Interviewer: The target is an FHA domain-containing protein from Hyphomicrobiales, possibly just one domain of it.

Target sequence: MSNETKITRRGEASGSGEALDDISTQLIRDKSNQVIGKLTVVEGPGAGNSVNVYSGTNQIGRGNDMRIQVNFGDDTISRQQHAVITYDAKNLEVRIYDGGKPGGLWVNGNRITADQAVKFGDLIKLGETTLKLEQA

Starting minibinder: QLDLDKPLWLDARLLFDKKTKRATIEFDLDGQTYSVTFPKPPDAKVLPATAFYKNGIIRINLLFKGGSRTFSETVEFKLNDLPKKQ

Modelled complex:
Amino acid sequence: MSNETKITRRGEASGSGEALDDISTQLIRDKSNQVIGKLTVVEGPGAGNSVNVYSGTNQIGRGNDMRIQVNFGDDTISRQQHAVITYDAKNLEVRIYDGGKPGGLWVNGNRITADQAVKFGDLIKLGETTLKLEQA
Amino acid sequence: QLDLDKPLWLDARLLFDKKTKRATIEFDLDGQTYSVTFPKPPDAKVLPATAFYKNGIIRINLLFKGGSRTFSETVEFKLNDLPKKQ
């Protein structure tokens, strides 16, 4: 009975006037492990293979702790967080974020260094690997 | 029902306190709320972050944006070393 009921009161006591705008509205949720699409390798090592994209936040990299692991032989993809894809089910929006890694990130042939909205059907290139974002 | 023997991707909240310039990740696991507080780099916007649980270890993947560049960091904690918010 302790902190669960006090959690609601902790939020009240921690300062209602303090702006937590950028962080408190960016909830990272993995509520259902719902698959919303897939990334299919269309060029580069592993062509023809697909990996799932989930609702919420999906880190992309070669590492086995990435929610989207792309490890088919392209060593120019970073192990950790080469890119991040988010699906916001409330707004039905997919966004991709550059991880700031040397291998680079392209959407439909355009290099990106920050973030942008993407659509199903778009081509996403990481290092030497091109992925197609497909709807489930 | 969670299967704690398998990797889990956790619901997390990313909170920023403008006065202290600290960022906090809050996540729920097995009926408990945990928090991890980080110093935020000056003048960097915190972007979406994730929490990953496997075998008693929490891995936090952070992405920050400063100017036209993004930065990434990964930090690990033993779950048993974290304070519970409950």

Designer: All structures and binding changes here are computed predictions, not measurements.

Interviewer: Would Leu62Val with Thr70Asn in the binder count as affinity maturation?

Designer: Yes, predicted affinity rises, and this mutant becomes the parent. On strand 5, Leu62's backbone hydrogen bond to target Gln81 gives way to a light touch. In a loop, Asn70 keeps threonine's hydrogen bond to the target's Asp98 backbone. The pose shifts, but these contacts don't explain the gain.

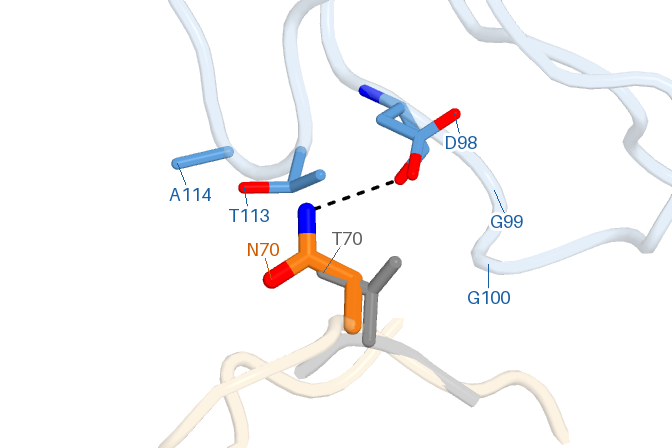
Thr70Asn near Asp98 and Ala114, with the old side chain gray, the new orange and target residues blue. These views use one predicted model apiece and draw its polar contacts as dashes; the text counts only contacts that most of the models share.

Interviewer: What do Pro48Val and Ala49Ile do to complex formation?

Designer: It is predicted to be strongly favoured, so both carry forward. Pro48 lay against target Thr57 and Thr86; valine also reaches Val84 and Tyr97. Ile49 brushes Thr57, where alanine made no lasting contact. Branched hydrophobic residues plausibly suit both binder strand 4 and this largely nonpolar patch, though their contributions can't be separated.

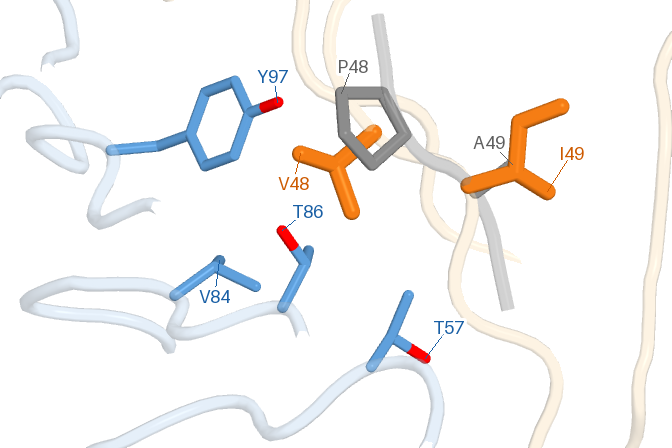
Pro48Val and Ala49Ile beside target Thr57, Val84, Thr86 and Tyr97.

Interviewer: How does a mutant with Leu15Val, Leu47Val, Ser68Val and Lys85Glu compare with the parent?

Designer: It probably underperforms. The shorter valines lose Leu15's faint contact with target Leu20 and Asp21 and most of Leu47's packing against target Tyr97, which may be the cost. In the loops, position 68 still grazes target Thr113, and Glu85 only just reaches target Arg10.

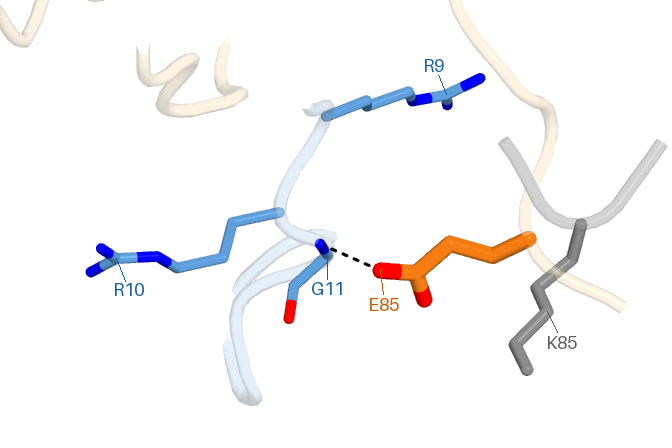
Lys85Glu near target Arg9, Arg10 and Gly11.

Interviewer: With Trp9Phe and Phe52Tyr, does the binder hold on as well?

Designer: No, it is predicted to hold less well. Phe9, in a loop, covers target Met66 and Arg67 as tryptophan did. On strand 4, Tyr52 keeps its packing against target Asp65 and adds a hydrogen bond. That looks helpful, so the local contacts leave the decline unexplained.

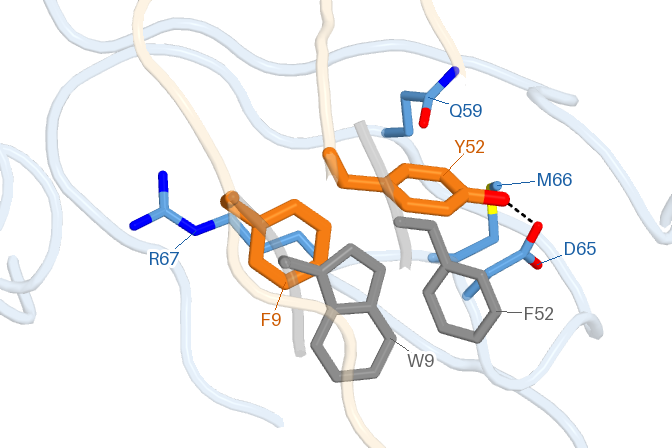
Trp9Phe and Phe52Tyr with target Asp65, Met66 and Arg67.

Interviewer: Are Asp11Asn, Leu15Lys, Gln32Arg and Leu63Phe an improvement or a regression?

Designer: A large predicted regression, with no reliable placement on the target. In the parent, Asp11 meets target Ile28, Leu15 skims Leu20 and Asp21, Gln32 is free, and Leu63 rests against Tyr97. A bulky ring might crowd that last site on strand 5, but any of the four could be responsible.

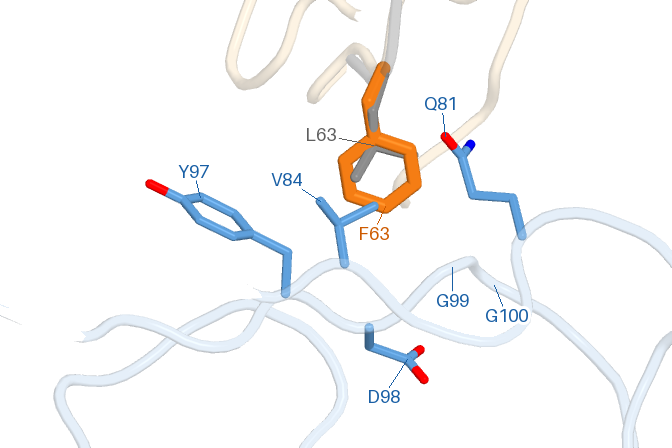
Leu63Phe overlaid on the parent's pose, near target Gln81, Val84 and Tyr97.

Interviewer: Would Trp9Phe with Asp17Asn mature affinity?

Designer: No, predicted affinity erodes sharply. Phe9 adds target Ile28, Gln59 and Asp65 to its neighbours, and Asn17, on strand 1, newly grazes Glu18 and Leu20. Meanwhile binder Val48 leaves target Thr57 and Thr86. Both mutants carrying Phe9 have declined, which casts suspicion on the smaller ring in this parent.

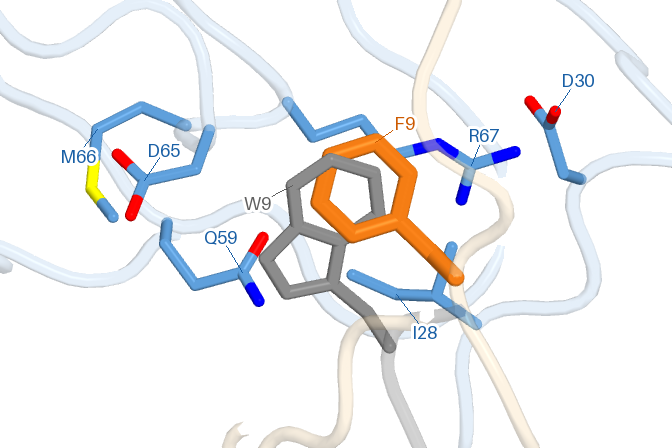
Trp9Phe among target Ile28, Gln59, Asp65, Met66 and Arg67.

Interviewer: What do you expect for complex formation with Asp17Asn and Lys54Phe?

Designer: It is predicted to be about unaffected, so the parent stays. Neither original residue had a stable contact. Now Asn17 meets target Leu20, and Phe54, on strand 4, lies against Asn64 and Asp65. Binder Val48 loses the same two contacts, so that loss alone can't explain the previous drop.

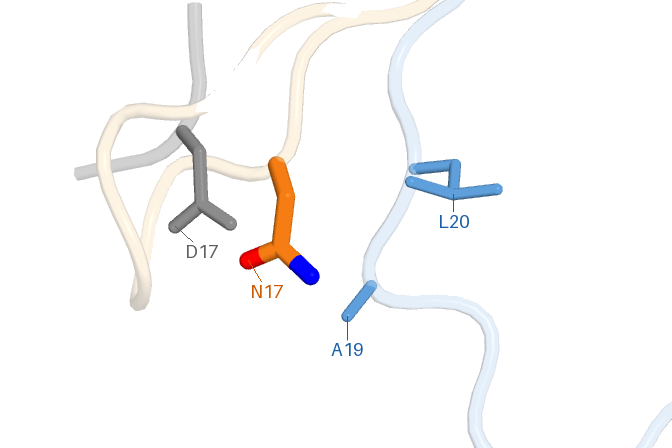
Asp17Asn beside target Ala19 and Leu20.

Interviewer: How do Arg13Lys and Leu15Ile measure up?

Designer: They probably match the parent. On strand 1, position 13 stays positive and trades a faint touch on target Thr25 for one on Gln26. Ile15 drops leucine's marginal contacts. These conservative swaps seem to have little to disturb.

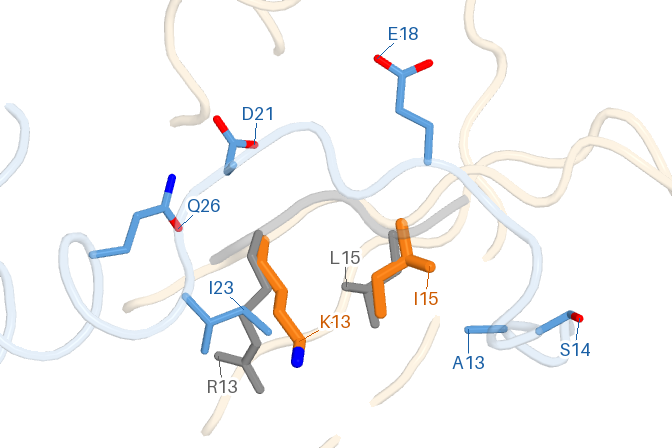
Arg13Lys and Leu15Ile near target Asp21, Ile23 and Gln26.

Interviewer: Does the Asp28Ile, Lys84Asn mutant still hold on as well?

Designer: Yes, about as well in the prediction. Neither position 28, on strand 2, nor loop position 84 engages the target steadily before or after, which probably explains why removing their charges matters little.

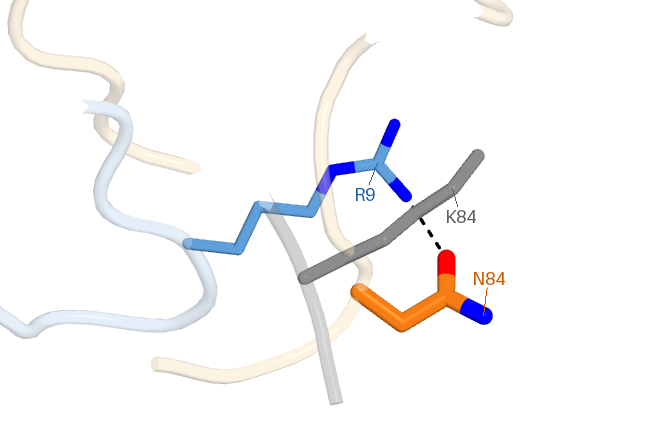
Lys84Asn near target Arg9.

Interviewer: Improvement or regression for Gln32Phe, Ser35Ala, Arg59Glu and Pro83Leu?

Designer: A steep predicted regression. On strand 3, Phe32 gains packing against target Ile7 and Arg9, and Ala35 turns a slight touch on Lys6 into a backbone hydrogen bond. But Leu83 loses proline's packing against Lys6, and Glu59, on strand 5, loses arginine's salt bridge to target Asp65. Putting one acid opposite another is a plausible cause, though it isn't isolated.

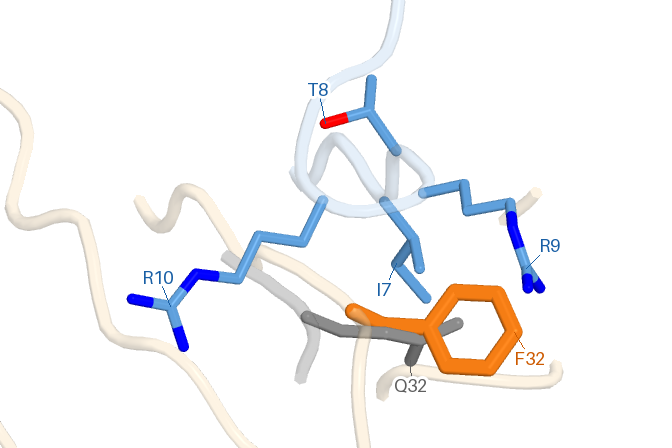
Gln32Phe beside target Ile7, Thr8, Arg9 and Arg10.

Interviewer: Would Arg13Met with Lys85Arg mature affinity?

Designer: No, predicted affinity stays flat. Arg13 only grazed target Thr25, and methionine does likewise across Ser24 to Gln26. Position 85 remains out of steady contact. This parent apparently doesn't need a charge at 13.

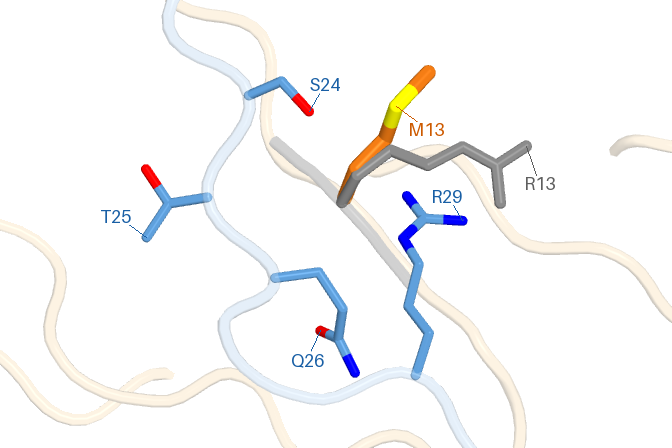
Arg13Met near target Ser24, Thr25, Gln26 and Arg29.

Interviewer: What happens to complex formation with Trp9Phe, Arg13Lys, Phe52Tyr and Lys54Phe together?

Designer: It is predicted to be favoured, making this the new parent. Phe9 keeps target Arg67 but leaves Met66, while Lys13 now lies against Asp22 and Arg29. Tyr52 hydrogen-bonds to target Asp65, and Phe54 covers Asn64 and Asp65. In the shifted pose, binder Asp11 forms a salt bridge with target Arg29, and binder Leu14 pairs backbones with target Ile23. Each mutation appeared earlier in a flat or poorer mutant, so the benefit seems to depend on the combination.

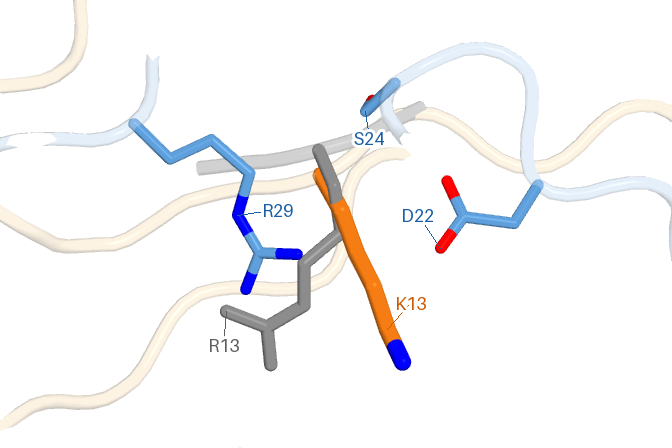
Arg13Lys with target Asp22, Ser24 and Arg29.

Interviewer: How do Leu14Phe, Leu47Arg, Asn61Lys and Pro83Ile compare with that parent?

Designer: They probably underperform badly, and no dependable pose emerges. All four replace contacting residues: Leu14 meets target Ile23 and Ser24, Leu47 lies against Tyr97, Asn61 hydrogen-bonds to Gln81, and Pro83 covers Ile7 and Thr8. Added bulk or charge could spoil any of these fits.

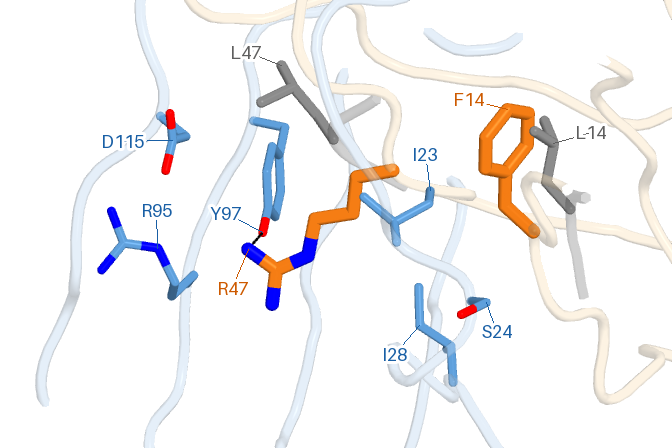
Leu14Phe and Leu47Arg near target Ile23, Ser24 and Tyr97.

Interviewer: With Val46Ile and Ser72Ala, does it hold on as well?

Designer: No, its predicted hold weakens. Loop residue Val46 sat against target Leu27, whereas isoleucine merely skims Gln26. Position 72, on strand 6, grazes target Gln81 either way. The pose moves, and binder Ala12 and Lys13 lose target Arg29.

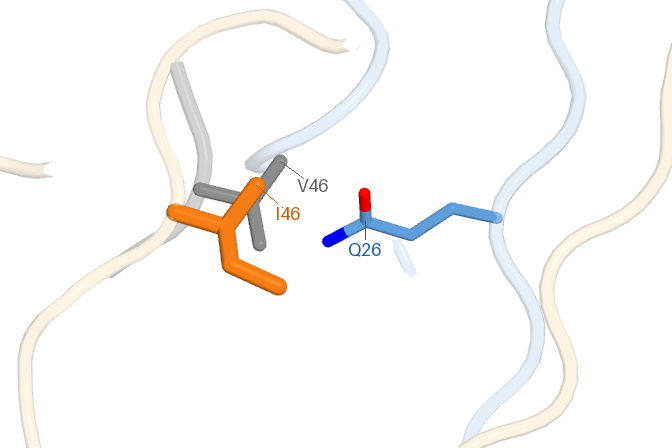
Val46Ile near target Gln26.

Interviewer: Is Asp17Asn with Ser72Ala an improvement or a regression?

Designer: Neither; it is predicted to be on par. Asn17 rests against target Leu20 as aspartate did, and Ala72 still grazes Gln81. Since alanine is tolerated here, Val46Ile is the likelier cause of the preceding decline.

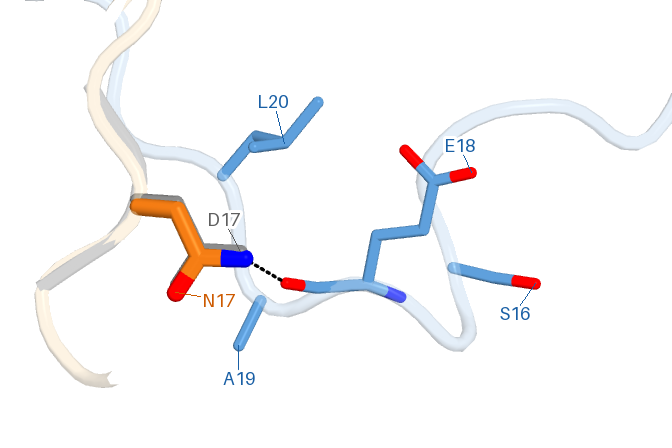
Asp17Asn near target Glu18, Ala19 and Leu20.

Interviewer: Would Val46Ile with Leu63Ile mature affinity?

Designer: No, predicted affinity falls steeply. Ile46 again loses target Leu27, and Ile63 leaves Tyr97 for Gln81 and Val84. Leucine and isoleucine are the same size, so where the side chain branches may matter at 63.

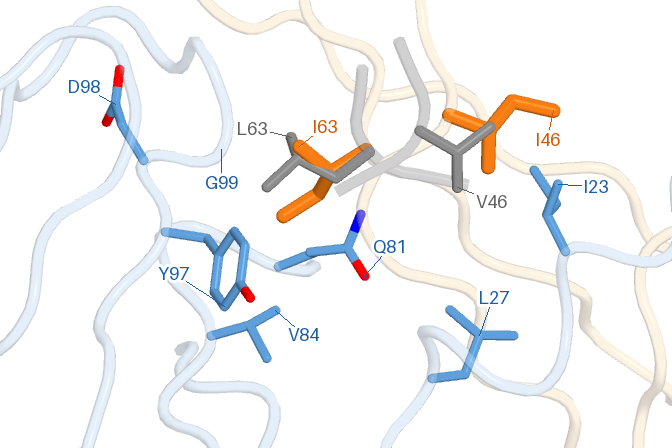
Leu63Ile and Val46Ile with target Leu27, Gln81, Val84 and Tyr97.

Interviewer: And complex formation with Thr33Asp and Leu63Met?

Designer: It is predicted to be disfavoured. On strand 3, Asp33 keeps the backbone hydrogen bond to target Arg10 but loses threonine's packing there. Met63 retains target Tyr97 and adds Asp98, so touching Tyr97 isn't sufficient. The shifted pose also breaks binder Asp11's salt bridge with target Arg29, which may contribute.

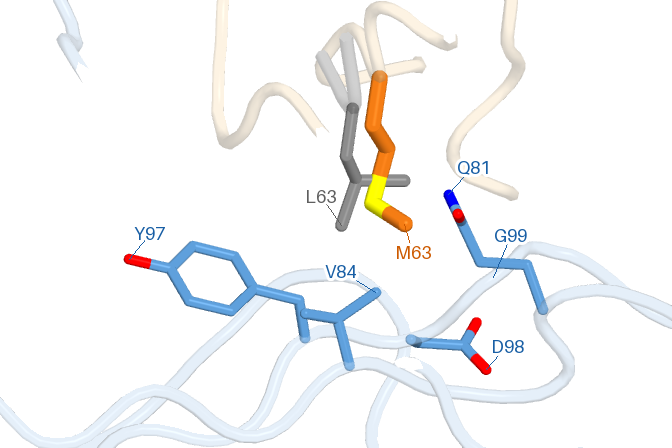
Leu63Met near target Val84, Tyr97 and Asp98.

Interviewer: Which design comes out best overall?

Designer: The one combining Trp9Phe, Arg13Lys, Pro48Val, Ala49Ile, Phe52Tyr, Lys54Phe, Leu62Val and Thr70Asn. It is predicted to bind far better than the start, with a confidently modelled interface.

Final sequence: QLDLDKPLFLDAKLLFDKKTKRATIEFDLDGQTYSVTFPKPPDAKVLVITAYYFNGIIRINVLFKGGSRNFSETVEFKLNDLPKKQ

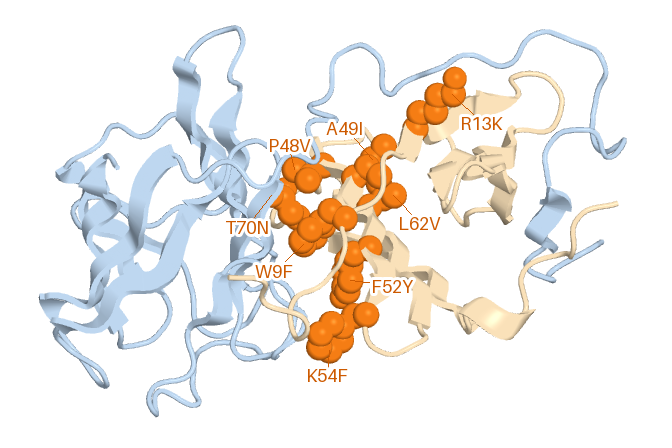
The whole final complex, target pale blue and binder pale orange, with mutated side chains as orange spheres.

Interviewer: What does this target want from a binder?

Designer: The predictions favour hydrophobic side chains of the right shape: binder Leu47, Val48 and Leu63 around target Tyr97, and Val46 and Ile49 against target Leu27. Around target Asp65, they favour a positive Arg59 with aromatic Tyr52 and Phe54, the rings having helped only alongside Phe9 and Lys13.

Polar links complete the modelled interface: binder Asp11 to target Arg29, Asn61 to Gln81, and Asn70 to the Asp98 and Ala114 backbones. Binder Leu14 and Phe16 pair backbones with target Ile23 and Asp21, as binder Thr33, Ser35 and Thr37 do with target Arg10, Thr8 and Lys6.

The predictions argue against isoleucine at binder position 46, replacing Leu63, shortening or charging Leu47, and an acid at 59, although each came with other mutations. Positions 28, 72 and 84 look more forgiving.